# Side-chain swaps in a nanobody against ribosomal protein uL29

The target is large ribosomal subunit protein uL29 from the Patescibacteria group.

Target sequence: MKRKDTLKELRAKSAEALVRERATLATHLRDLAFKLSSNQLKDVRKVREAKTRLARVNAVLAEKATA

Starting nanobody, numbered sequentially along the chain: QVQLQESGGGLVQAGGSLTLSCAVSGLTSDLLAVGWFRQAPGKEREFVAAIFWSSGSTYYTDSVKGRFTISRDNAKNTVFLQMNSLKPEDTAVYYCAASDDSGFYSAYDDENYIYWGQGTQVTVSS

None of these binders has been made or assayed, so every structure and binding effect described is a prediction.

## CDR3 near the target's lysines

The first variant changes binder tyrosine 59 to threonine, aspartate 101 to serine and serine 106 to asparagine, and is predicted to weaken binding. In the starting design, Tyr59 hydrogen-bonds to target Thr27, Asp101 forms salt bridges with target Lys35 and Lys46, and Ser106 rests against target Glu21. The variant cannot be placed reliably, and no swap can be singled out.

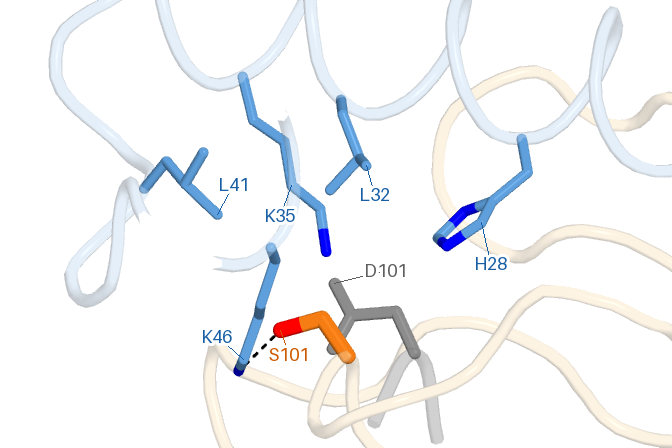
Aspartate 101 to serine near target His28, Lys35 and Lys46, with the old side chain gray, the new one orange and the target's residues blue. Throughout, dashed lines are the polar contacts of just the one model drawn; the discussion ignores those that don't recur across predictions.

Swapping aspartate 101 to tryptophan alone is predicted to be damaging. The binding geometry becomes uncertain, plausibly because a bulky, neutral ring cannot replace a carboxylate paired with the target's lysines.

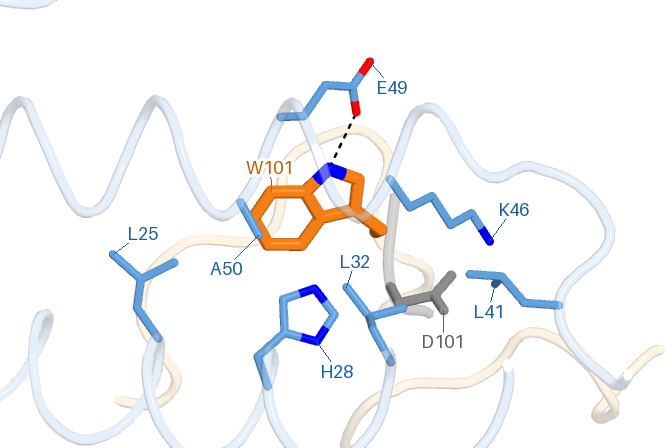
Aspartate 101 to tryptophan near target His28, Leu32 and Lys46.

With serine 55 to glycine, serine 102 to lysine and serine 106 to proline, computed binding goes down. Ser55 and Ser102 contribute little contact, and no dependable model of the new complex emerges. Lysine could be repelled by target Lys46, while glycine and proline could reshape their loops.

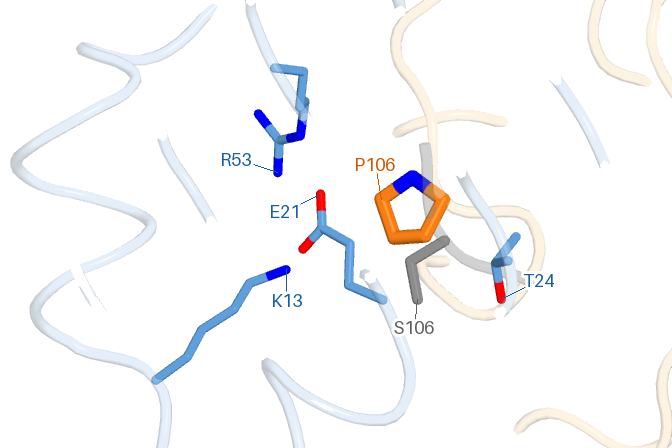
Serine 106 to proline near target Lys13, Glu21 and Thr24.

Combining phenylalanine 52 to isoleucine, aspartate 101 to alanine and serine 102 to arginine is predicted to be harmful. The variant gives up a ring lying against target Thr24, Thr27 and His28, and trades negative for positive charge near target Lys46. Either might explain its unresolved placement. The starting sequence remains the working design.

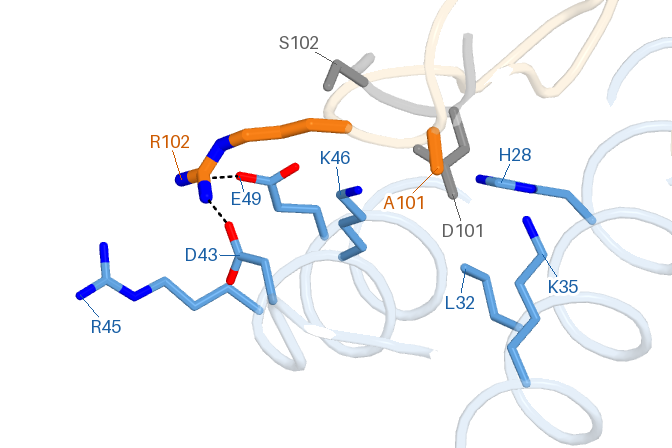
Aspartate 101 to alanine and serine 102 to arginine near target Lys35, Arg45 and Lys46.

## CDR3 along the helix around target Thr24

Changing phenylalanine 104 to tyrosine, alanine 107 to asparagine and tyrosine 108 to phenylalanine is predicted to weaken binding. The original residues follow the target helix, with Phe104 at His28, Ala107 at Thr24, and Tyr108 at Arg20 and Thr24. No reliable arrangement is found for their replacements, so the cause stays open.

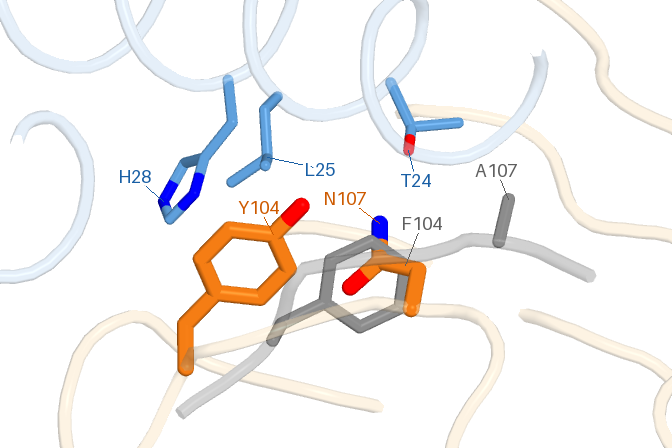
Phenylalanine 104 to tyrosine and alanine 107 to asparagine near target Thr24, Leu25 and His28.

Swapping tyrosine 105 to threonine is predicted to be advantageous. Tyrosine touches target Glu21, Leu25 and Arg53 and makes a backbone hydrogen bond to Thr24, whereas threonine keeps only the Arg53 contact. Binder Phe104 also loses its backbone hydrogen bond to target His28.

The gains lie elsewhere: the backbone of binder Ser29 hydrogen-bonds to target Lys35, binder Asp30 pairs with target Lys46, and binder Ser54 hydrogen-bonds to target Asp31. The smaller residue may let CDR1 and CDR2 settle closer. This variant becomes the working design.

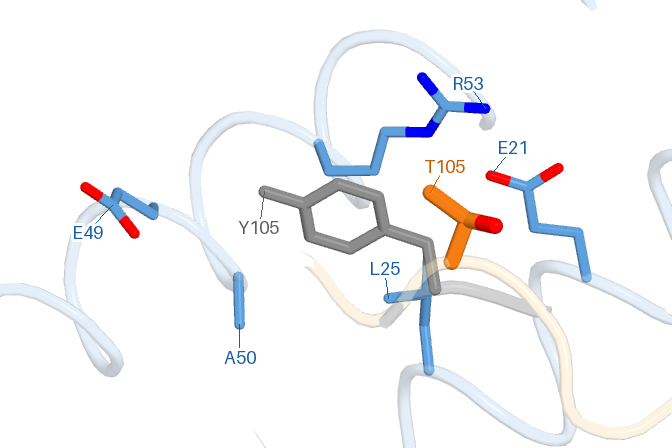
Tyrosine 105 to threonine near target Glu21, Leu25 and Arg53.

When alanine 107 changes to phenylalanine, computed binding goes down sharply. Alanine sits against target Thr24 and hydrogen-bonds to it through the backbone. That close approach probably leaves no room for a ring, and the variant has no trustworthy fit.

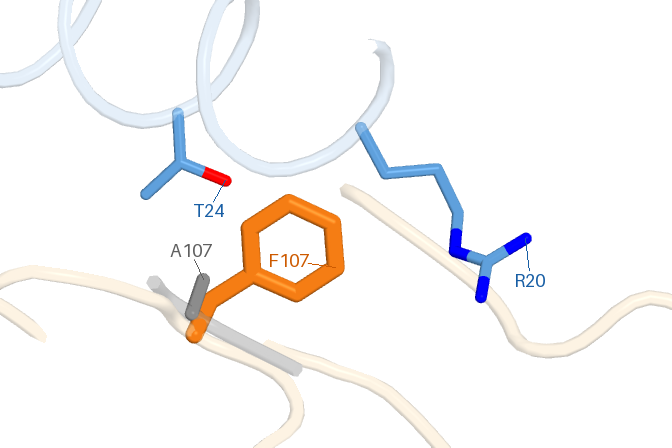
Alanine 107 to phenylalanine near target Arg20 and Thr24.

## CDR1 and CDR2 around target Thr27 to Asp31

Changing serine 55 to leucine is predicted to strengthen binding. Serine only grazes target Thr27, while leucine lies against Thr27, Arg30 and Asp31. Covering the carbon-rich parts of these polar side chains apparently outweighs losing the salt bridge from binder Asp30 and the hydrogen bond from binder Ser54. Leu55 joins Thr105 in the working design.

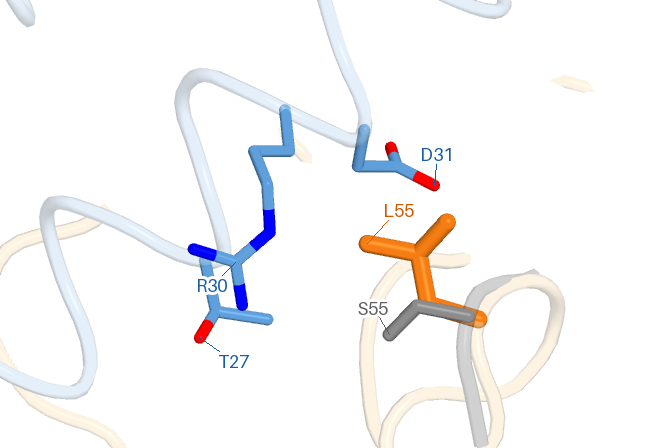
Serine 55 to leucine near target Thr27, Arg30 and Asp31.

Swapping phenylalanine 52 to methionine is predicted to be harmful. Methionine still meets target Thr24 and Thr27 but loses His28, which a flat ring may suit better. The gains, among them a salt bridge between binder Asp62 and target Arg20, do not compensate.

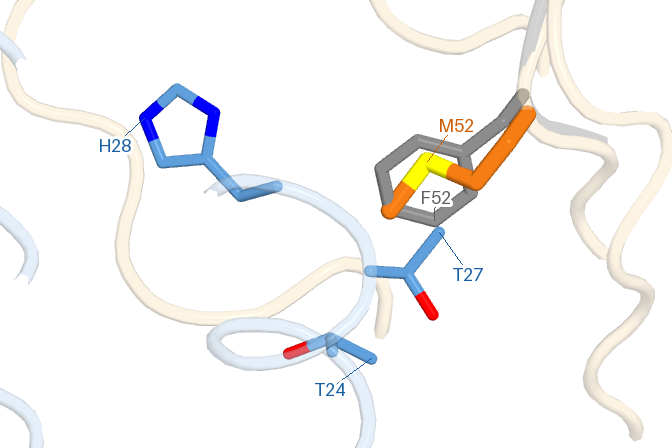
Phenylalanine 52 to methionine near target Thr24, Thr27 and His28.

Together, leucine 55 to arginine, aspartate 101 to glutamate and threonine 105 to asparagine are predicted to be highly damaging. Arg55 pairs with target Asp31 but brings positive charge close to target Arg30 and gives up leucine's packing. The longer Glu101 keeps the salt bridge to target Lys35 and loses the one to Lys46. Asn105 still touches target Arg53, while binder Ser29 loses its hydrogen bond. The changes at 55 and 101 are both plausible causes.

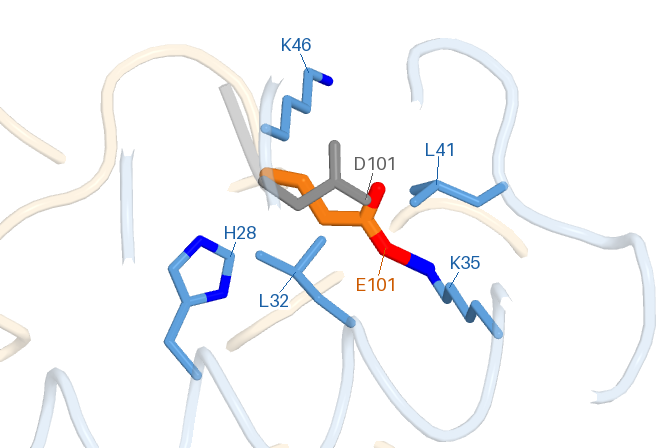
Aspartate 101 to glutamate near target His28, Lys35 and Lys46.

A variant with leucine 32 to isoleucine, serine 57 to arginine and aspartate 101 to proline is predicted to weaken binding greatly. Ile32 retains target His28 but loses Asp31. Arg57 gains packing against target Thr27, at the price of like charge near Arg30. Pro101 touches target Lys46 but cannot form salt bridges, so poorer charge matching may account for much of the decline.

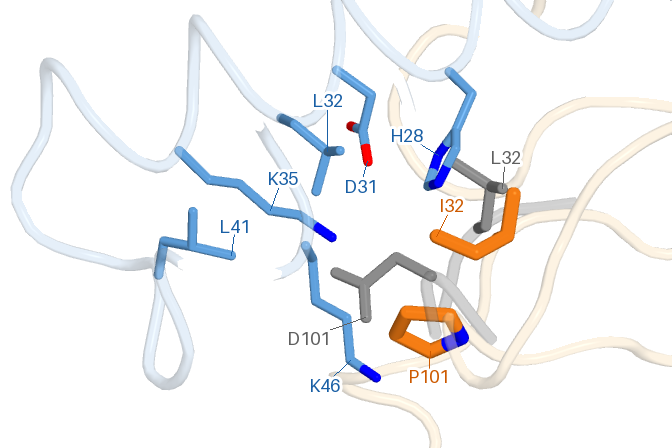
Aspartate 101 to proline and leucine 32 to isoleucine near target His28, Asp31, Lys35 and Lys46.

Computed binding falls steeply with aspartate 30 to glutamate, leucine 32 to valine and phenylalanine 52 to leucine. Binder Asp30 is only marginally in contact, but Leu32 and Phe52 both meet target His28. Shrinking both may leave that histidine poorly covered, although the new complex is too uncertain to show this.

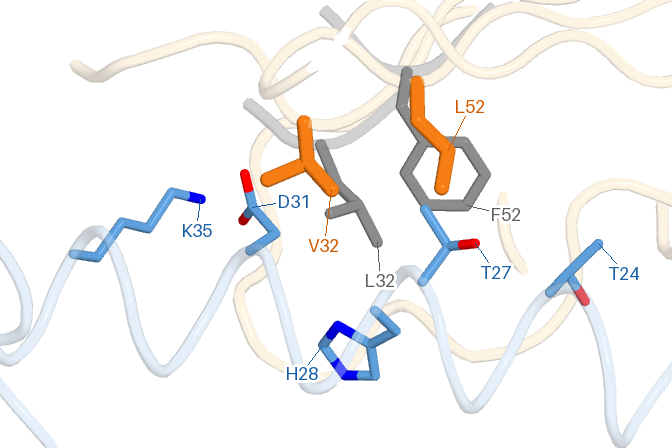
Phenylalanine 52 to leucine and leucine 32 to valine near target Thr27, His28 and Asp31, with the variant laid onto the earlier design's pose.

Changing only phenylalanine 52 to tyrosine is predicted to be very harmful. Tyrosine hydrogen-bonds to the backbone of target Thr24 and stays against Thr27, but loses packing with Thr24 and His28. Binder Asp109 also comes near the like-charged target Glu21. As with methionine, the lost His28 contact may matter, and being aromatic is apparently not enough here.

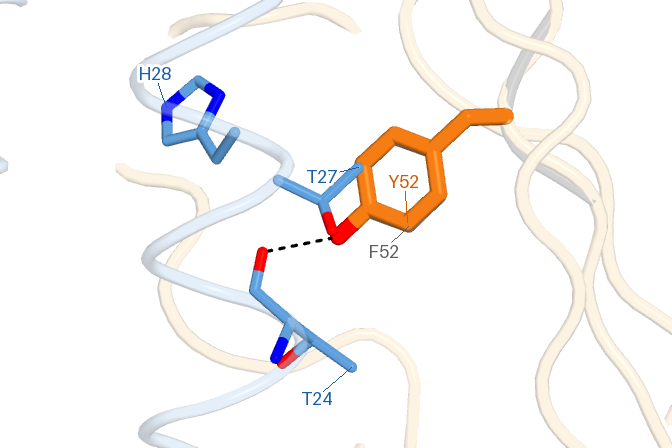
Phenylalanine 52 to tyrosine near target Thr24, Thr27 and His28.

## The binder's rings facing target Thr24

Swapping tyrosine 59 to phenylalanine, aspartate 101 to leucine and tyrosine 108 to isoleucine is predicted to be severely damaging. This removes the hydroxyl available to target Thr27, the charge paired with Lys35 and Lys46, and the ring against Arg20. Without a credible model of the complex, these losses cannot be weighed separately.

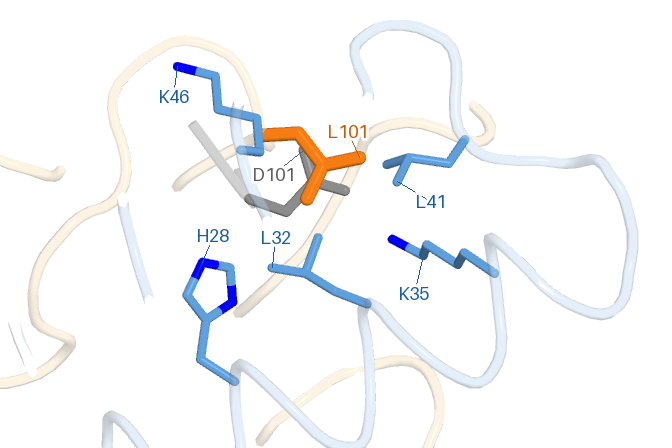
Aspartate 101 to leucine near target Leu32, Lys35 and Lys46.

With leucine 31 to phenylalanine, serine 102 to glycine and phenylalanine 104 to valine, computed binding goes far down. Binder Leu31 makes a backbone hydrogen bond to target Lys35, and Phe104 covers target Thr24 and His28. Valine may be too short for that role, but the variant's position is undetermined.

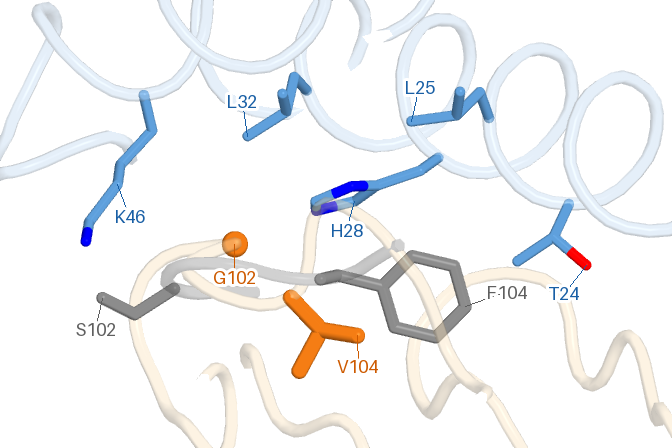
Phenylalanine 104 to valine and serine 102 to glycine near target Thr24, His28 and Lys46.

The single swap of tyrosine 59 to asparagine is predicted to weaken binding substantially. Asparagine keeps a hydrogen bond to target Thr27 and adds one to the backbone of Ala23, yet both it and binder Phe52 lose contact with target Thr24. This suggests that the ring's packing matters more than extra hydrogen bonding.

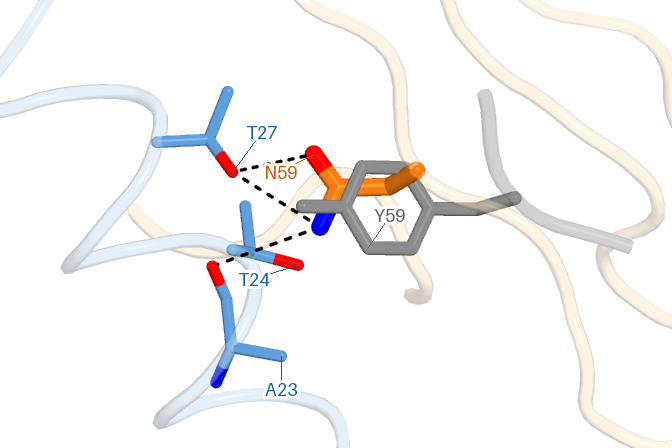
Tyrosine 59 to asparagine near target Ala23, Thr24 and Thr27.

Combining tyrosine 59 to arginine, serine 102 to glycine and phenylalanine 104 to tryptophan is predicted to be strongly harmful. Both original rings meet target Thr24, where a flexible cation or a larger ring may fit poorly. No convincing placement is available to check this, and the working design is unchanged.

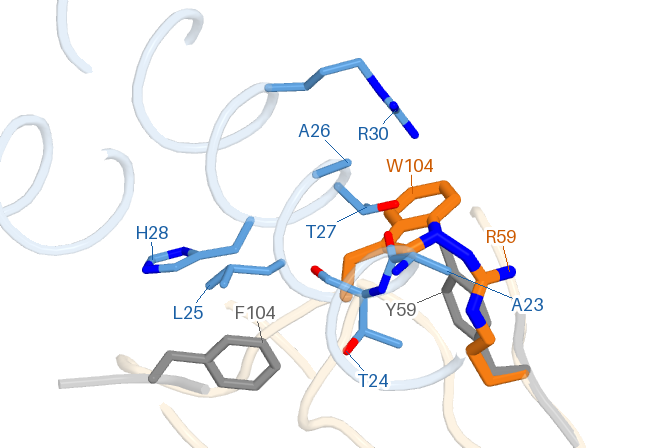
Tyrosine 59 to arginine and phenylalanine 104 to tryptophan near target Thr24, Thr27 and His28, with the variant laid onto the earlier design's pose.

## The loops facing target Asp31 and Phe34

Changing aspartate 30 to glutamate, leucine 32 to glutamine and serine 54 to threonine is predicted to be helpful. Glu30 remains peripheral. Where leucine only rests against target His28 and Asp31, Gln32 hydrogen-bonds to both. Thr54 turns a glancing contact into packing with target Asp31 and Phe34, plus a backbone hydrogen bond to Asp31.

Binder Leu55 now reaches target Phe34 too, although binder Leu31 loses its hydrogen bond to target Lys35. A closer fit around target Asp31 is the likely benefit, but no swap is isolated. All three are carried forward.

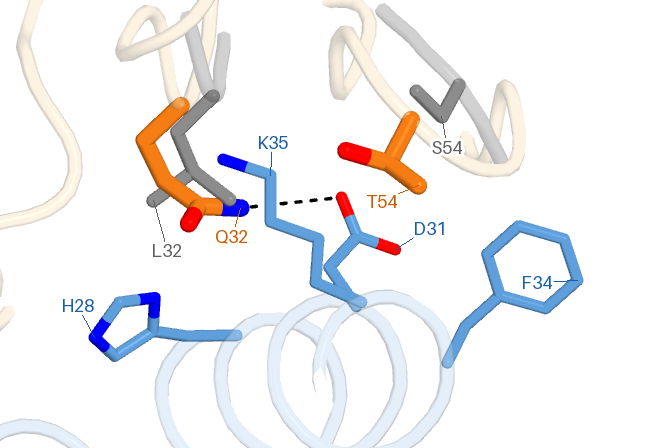
Leucine 32 to glutamine and serine 54 to threonine near target His28, Asp31 and Phe34.

## What the target favors

The best design carries Glu30, Gln32, Thr54, Leu55 and Thr105. Its interface is modelled with confidence, and its predicted binding is far stronger than the starting nanobody's.

Final sequence: QVQLQESGGGLVQAGGSLTLSCAVSGLTSELQAVGWFRQAPGKEREFVAAIFWTLGSTYYTDSVKGRFTISRDNAKNTVFLQMNSLKPEDTAVYYCAASDDSGFTSAYDDENYIYWGQGTQVTVSS

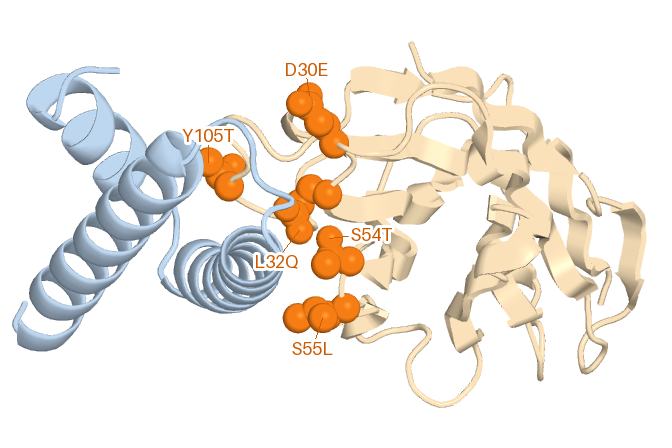
The whole final complex, with the target pale blue, the binder pale orange and side chains that differ from the start as orange spheres.

The predictions favor close packing along the target helix from Arg20 to Phe34. Binder Phe52 and Tyr59 cover target Thr24 and Thr27, with Phe52 also reaching His28. Binder Phe104 and Tyr108 add ring contacts, though they are only varied alongside other swaps. Small residues suit CDR3's close approach: threonine at 105 and alanine at 107.

Around target Arg30, Asp31 and Phe34, the predictions favor nonpolar leucine at binder position 55 and, as a combination, hydrogen-bonding glutamine at 32 with threonine at 54. Target Lys35 and Lys46 appear to want the short, acidic Asp101, since every variant replacing it fares worse.

The predictions argue against bulky rings at binder positions 101 and 107, and against trading the packing of Phe52 or Tyr59 for new hydrogen bonds. Positive charge near target Arg30 or Lys46 also looks unfavorable, though that evidence comes only from combined swaps.